Interviewer: The target is an HTH marR-type domain-containing protein from Bacilli: MSFQNGFFHHNLQFSRSFTKKLNEQLAKVDLFHSQWSIVYYLYQFGCSTLVEISTYLDVEKPTVTRTVNRLEELDLIEQIPGKDKRERRIQLTESGLRTYQEAKKVVEEFELQLMSGLAEEDREATLRTLIFLKEKLKQ

The starting nanobody, numbered sequentially along its chain, is: EVQLVESGGGLVQPGRSLTLSCAASGFTFSIPRMGWYRQAPGKQRELVAAIGEFLTKYADSVKGRFTISRDNAKNSIYLQMNSLRPEDTALYYCAASRIFREWQYWGQGTQVTVSS

Predicted starting complex, target first:
């Protein structure tokens, strides 16, 4: 019990610290973490609805909507006509793709430096644990 | 021109496994988005699994049973289907698109039938 409490306490602290540092890096490309998450998702999966993004990222739909609106103002995403006109569907613009590529370089450099000195075995074990616990939360 | 050719379908008993393959040719870009869709008779085509550069996603009905993977050297994707159920019976299509576009290319499909 107390050992388990320490585990989750450190996980929450890491998440907060990582996000703070990530935002510092993303500032170099005029992005915030929440914007990067959506841009990254759209690069990986293409045209998507706000519900699909909300579900995948586990972020409340009103929060996704605000972030999407800002990305649209920045011309990084655009709406496209969907077969179901009641759903808002979005994709990256050409400008959004260029911003993705620039941001990817910055993020990858930051992550590589952060992971420096970490044994591959420890990284793989940690990832397995996080995935396992995330799946338990869905039950 | 871009062509997608599925293979590996067949008739299998419930609880068994199959591996579907999709060979892609004609791509001039390094890593397109690819995925598997399926369509049962009288139903709409639905996403089964998608794979991008770093992320995968799955339909809820197949999570934990199906795994999508990619072999860039062979320009191929695969769908490992374990613990097959009668409701997995469908025509399975491979799809591909450019990085930020709707699905542009579709294969002809490979039939999977799960029956006793």
């Amino acid at each position: 019990m107390s050992f388990q409490n320490g585990f989750f306490h450190h996980n929450l602290q890491f998440s907060r610290s990582f996000t703070k540092k990530l935002n510092e890096q993303l500032a170099k490309v005029d992005l915030f973490h929440s914007q990067w998450s959506i841009v990254y998702y759209l690069y990986q999966f293409g045209c998507s609805t706000l519900v699909e993004i909300s579900t995948y990222l586990d972020v409340e739909k009103p929060t996704v909507t605000r972030t999407v609106n800002r990305l649209e103002e920045l011309d990084l995403i655009e709406q496209i006509p969907g077969k179901d006109k009641r759903e808002r569907r979005i994709q990256l613009t050409e400008s959004g793709l260029r911003t993705y590529q620039e941001a990817k370089k910055v993020v990858e450099e930051f992550e590589l430096q952060l992971m420096s000195g970490l044994a591959e075995e420890d990284r793989e074990a940690t990832l397995r644990t996080l995935i396992f616990l995330k799946e338990k939360l869905k039950q | 021109e871009v062509q997608l050719v599925e293979s590996g379908g067949g008739l299998v008993q419930p609880g068994r496994s199959l591996t579907l393959s999709c060979a892609a040719s004609g791509f001039t870009f390094s890593i397109p988005r690819m995925g598997w869709y399926r369509q049962a008779p009288g139903k709409q085509r639905e996403l089964v699994a998608a794979i991008g550069e770093f992320l995968t996603k799955y339909a809820d009905s197949v999570k934990g049973r199906f795994t999508i993977s990619r072999d860039n050297a062979k320009n191929s994707i695969y769908l490992q289907m374990n613990s097959l159920r009668p409701e997995d019976t469908a025509l399975y299509y491979c799809a591909a698109s450019r990085i930020f576009r709707e699905w542009q290319y579709w294969g002809q499909g490979t039939q999977v039938t799960v029956s006793s």

Designer: All structures and binding effects described here are predicted rather than measured.

Interviewer: What does K57N/F100H do to the starting nanobody?

Designer: It underperforms in silico. Originally, binder K57 hydrogen-bonds to target Y41 and lies against F45 and Y56, while binder F100 meets target L92 and L97. The mutant cannot be placed reliably, and either substitution could be responsible.

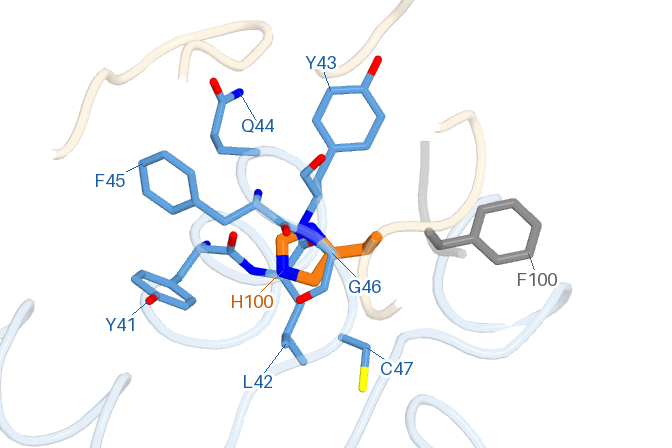
F100H is overlaid on the starting pose near target Y41 through C47, with the old side chain gray, the new orange and the target blue. These views use one predicted model apiece and draw its polar contacts as dashes; the text goes by what most predictions agree on, which may be fewer bonds.

Interviewer: And K57Y alone?

Designer: It is far inferior by the score, with no dependable pose. Lysine's slender chain and polar tip probably suit target Y41, F45 and Y56 in a way a rigid ring cannot.

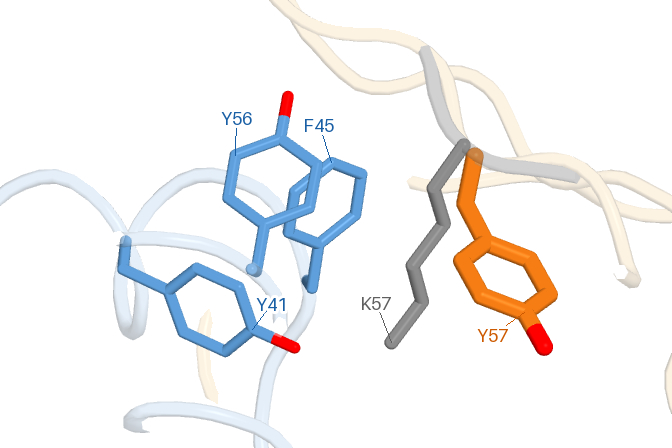
K57Y is overlaid on the reference pose beside target Y41, F45 and Y56.

Interviewer: How about L55K/E102Q?

Designer: That is expected to reduce affinity sharply. Binder L55 nestles among target Y40, Q44, F45 and Y56, whereas binder E102 only grazes target C47 and Q91. The new contacts are uncertain, but a charge in leucine's largely aromatic surroundings seems the likelier problem.

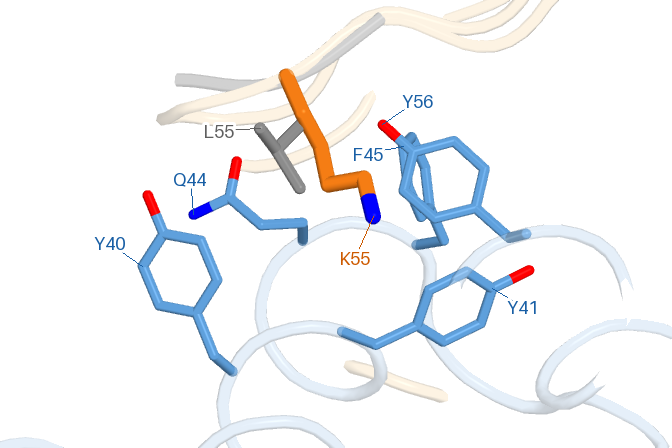
L55K is superimposed on the reference pose among target Y40, Q44, F45 and Y56.

Interviewer: What happens with F100L/R101G in CDR3?

Designer: It outperforms the start in silico and becomes the reference. Binder L100 keeps the contact with target L92. Where R101 only brushed the target, G101 makes a backbone hydrogen bond to its Q91, and binder E102 gains a salt bridge to target R89. Glycine's flexibility may let the loop settle, though neither substitution is isolated.

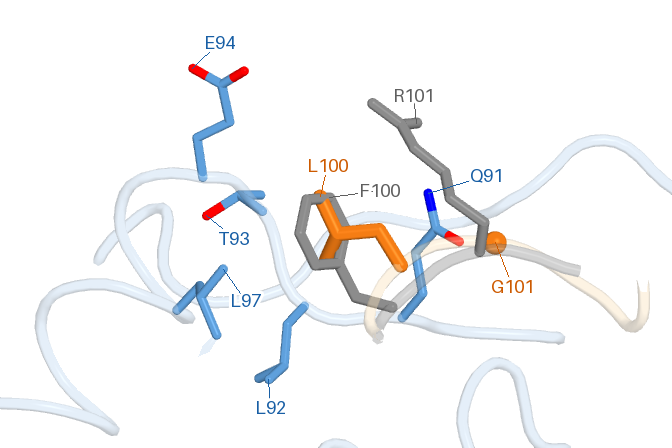
F100L/R101G is shown with target Q91, L92, E94 and L97.

Interviewer: From there, what about R33Y/L55K?

Designer: It is predicted to be strongly deleterious. Binder R33, in CDR1, rests on target Q44, F45 and G46, overlapping the patch that binder L55 covers. No reliable pose emerges, perhaps because both supports change together.

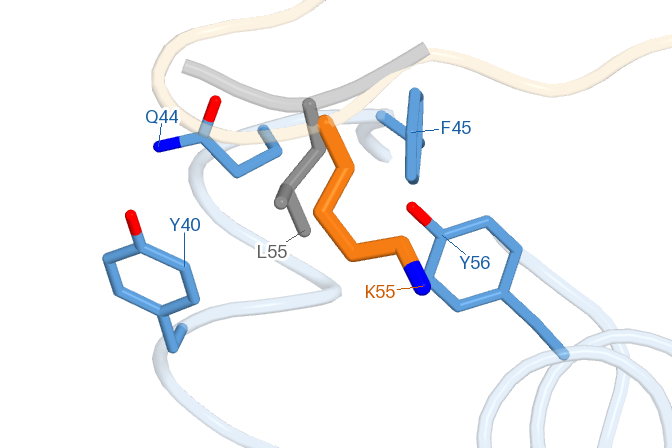
L55K is overlaid on the reference pose against target Y40, Q44, F45 and Y56.

Interviewer: And R33S/K57L/I99F?

Designer: This mutant underperforms badly in silico. Serine lacks the reach of binder R33, leucine cannot supply lysine's hydrogen bond to target Y41, and phenylalanine adds bulk where binder I99 meets target Y43 and L97. Without a trustworthy pose, these possible costs remain inseparable.

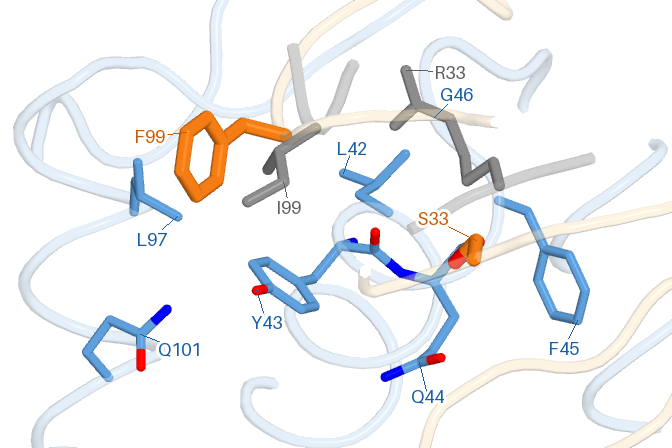
R33S/I99F appears with target Y43, Q44, F45, G46 and L97.

Interviewer: How does G52L/K57N fare?

Designer: By the score it is far inferior, and its placement is unresolved. Binder G52 skims target Q44 and F45, so leucine may crowd CDR2 there. Asparagine at 57 may also be too short to reproduce lysine's contacts.

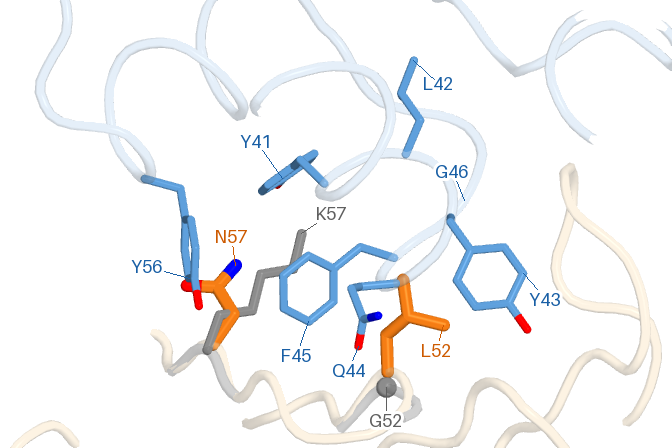
G52L/K57N is laid onto the reference pose near target Y41, Q44, F45 and Y56.

Interviewer: What about G101P?

Designer: A large reduction in affinity is expected. The backbone of binder G101 bonds to target Q91, and proline both restricts the backbone and lacks an amide hydrogen. Either property could disturb CDR3, although no convincing pose shows how.

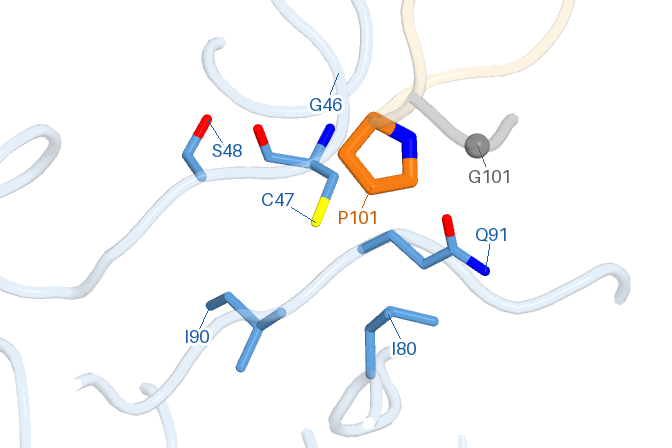
G101P is overlaid on the reference pose near target C47, I80 and Q91.

Interviewer: And L55G/T56A?

Designer: The pair is predicted to be highly deleterious, with no settled binding mode. Glycine removes the side chain that fills the target's aromatic patch. Binder T56 bonds to target Y56 through backbone, which alanine could preserve, so I suspect the missing leucine.

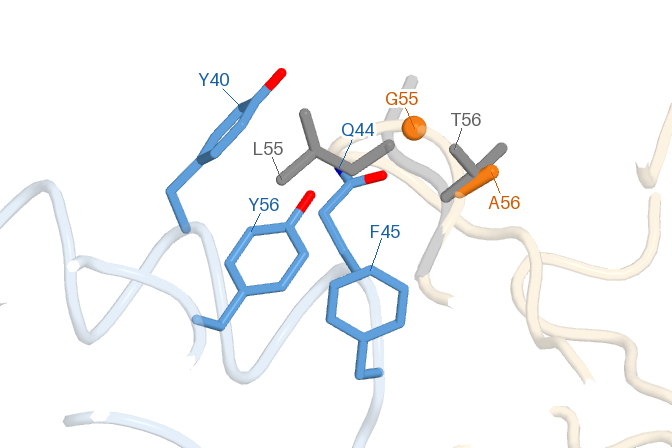
L55G/T56A is superimposed on the reference pose beside target Y40, Q44, F45 and Y56.

Interviewer: What does F54N do?

Designer: It is expected to enhance affinity, and it joins the reference. Binder F54, in CDR2, leans on target Y40, Q44 and K104. Asparagine trades that packing for hydrogen bonds to Y40 and Q44 while keeping the backbone bond to Q44, and binder L100 gains contact with target E94. This fairly polar spot apparently has no need of a large ring.

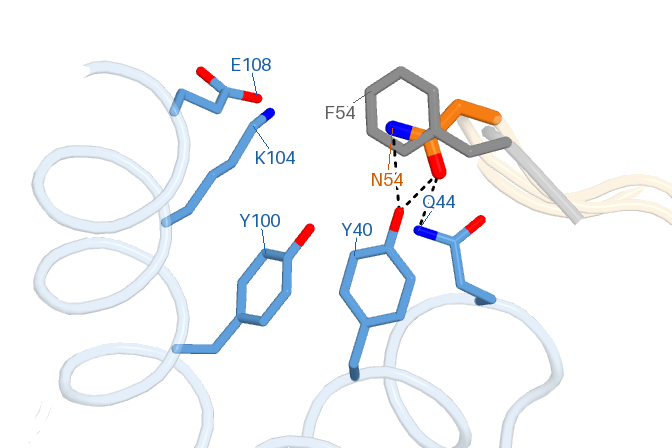
F54N is shown with target Y40, Q44 and K104.

Interviewer: How about G52N/L55F/I99F?

Designer: It falls far below the reference by the score. Every substitution adds bulk: at binder 52 and 55 beside target Q44 and F45, and at binder 99 beside target Y43 and L97. Crowding is plausible, but the mutant's geometry is uncertain.

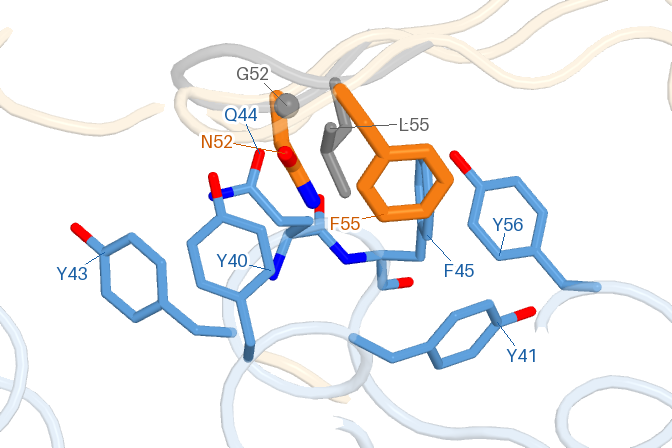
G52N/L55F is laid onto the reference pose near target Y40, Q44, F45 and Y56.

Interviewer: And R33K/L55K/I99V?

Designer: In silico it underperforms severely and yields no credible pose. In the reference, binder R33 also hydrogen-bonds to the backbone of target Y43, which lysine may not manage. Valine trims the side chain facing target Y43 and L97. L55K is again suspect, though it has always come with other substitutions.

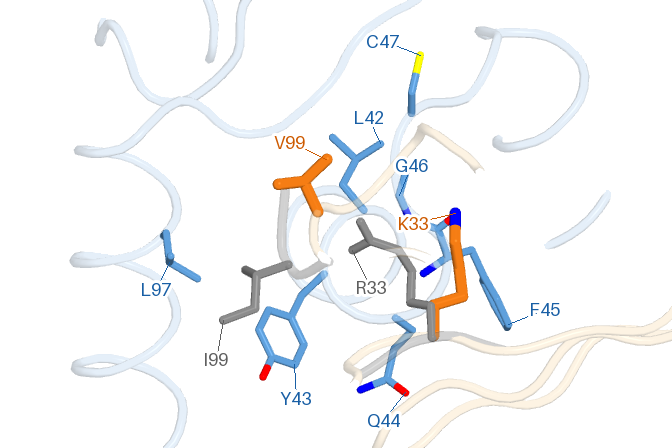
R33K/I99V is overlaid on the reference pose with target Y43, Q44, F45 and L97.

Interviewer: What happens with E53I/N54Q?

Designer: It is predicted to be strongly deleterious. Binder I53 retains the contact with target Y43 and the backbone bond to Q44, but loses glutamate's salt bridge to target K104. Binder Q54 still bonds to target Y40, yet drops the side-chain bond to Q44. Either loss may matter, and a new contact between binder L100 and target L97 does not compensate.

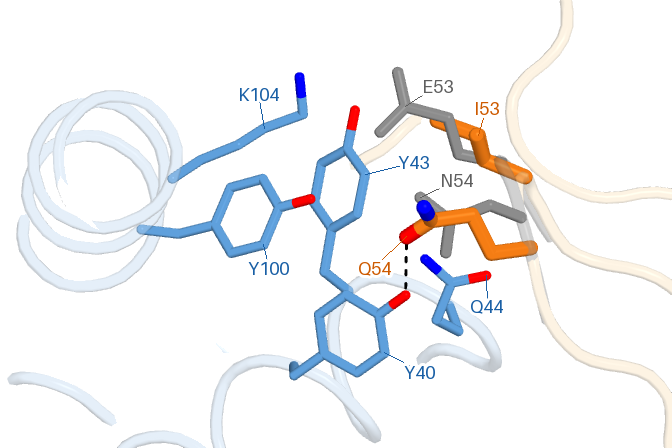
E53I/N54Q appears with target Y40, Y43, Q44 and K104.

Interviewer: And P32A/N54P?

Designer: This one is much inferior by the score and cannot be positioned with confidence. Binder P32 has only a glancing contact with target Y43, though it may shape CDR1. Proline at 54 gives up asparagine's bonds to target Y40 and Q44 and could distort the backbone that holds Q44.

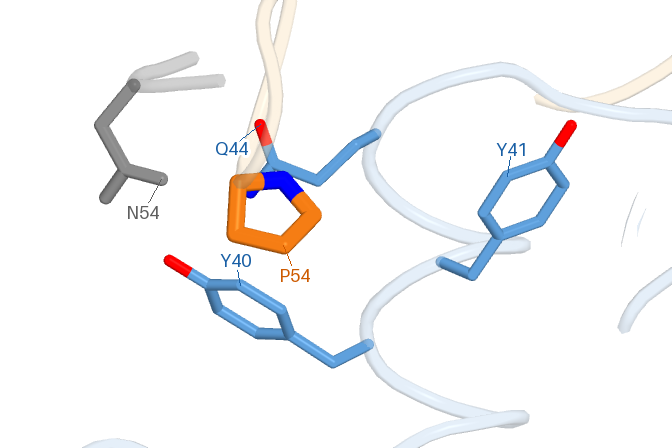
N54P is superimposed on the reference pose beside target Y40, Y41 and Q44.

Interviewer: How does F29S/N54V/I99A fare?

Designer: It is predicted to be beneficial, and all three substitutions are kept. Binder position 29 has no consistent target contact before or after. Binder V54 retains only the backbone bond to target Q44, and binder A99 touches target L97 but no longer Y43. Meanwhile, binder E53 gains a hydrogen bond to target Y43, and binder L100 reaches target L97. Those gains may offset the losses, but no single substitution can take the credit.

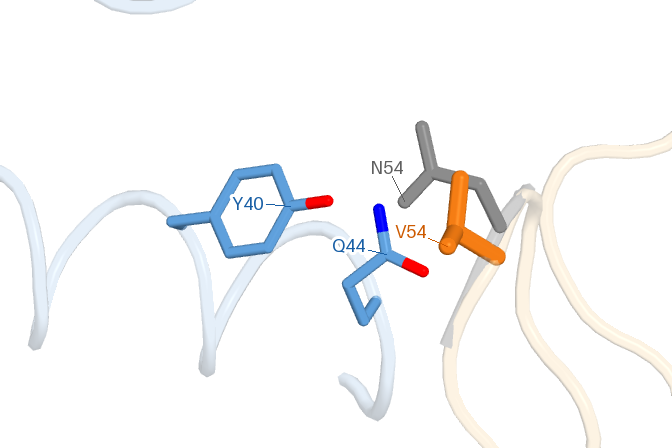
N54V is shown with target Y40 and Q44.

Interviewer: Which design is best overall?

Designer: The one carrying F29S/F54V/I99A/F100L/R101G. It far outperforms the start in silico, with a moderately confident predicted interface. Its sequence is: EVQLVESGGGLVQPGRSLTLSCAASGFTSSIPRMGWYRQAPGKQRELVAAIGEVLTKYADSVKGRFTISRDNAKNSIYLQMNSLRPEDTALYYCAASRALGEWQYWGQGTQVTVSS

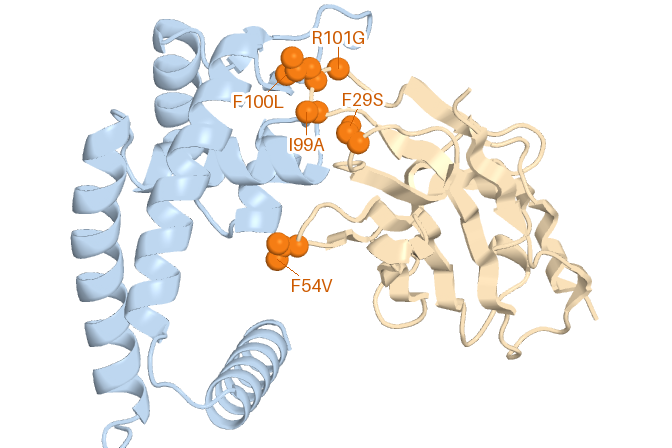
The final complex shows the target in pale blue and the binder in pale orange, with side chains that differ from the start as orange spheres.

Interviewer: What does this target want from a binder?

Designer: The predictions favor a CDR2 that covers target Y40, F45 and Y56 and makes backbone bonds to Q44. On the binder, that means leucine at 55, lysine at 57 reaching target Y41, and glutamate at 53 pairing with target K104, supported by arginine at 33. Position 54 accepts a compact asparagine or valine, so its side-chain hydrogen bonds appear optional.

In CDR3, they favor modest hydrophobic side chains at 99 and 100 against target L92 and L97, glycine at 101, and glutamate at 102 facing target R89. They most clearly disfavor tyrosine at binder 57 and proline at 101. Combined mutants also argue, less directly, against replacing binder L55 or R33, enlarging 52 or 99, removing the charge at 53, or placing proline at 54.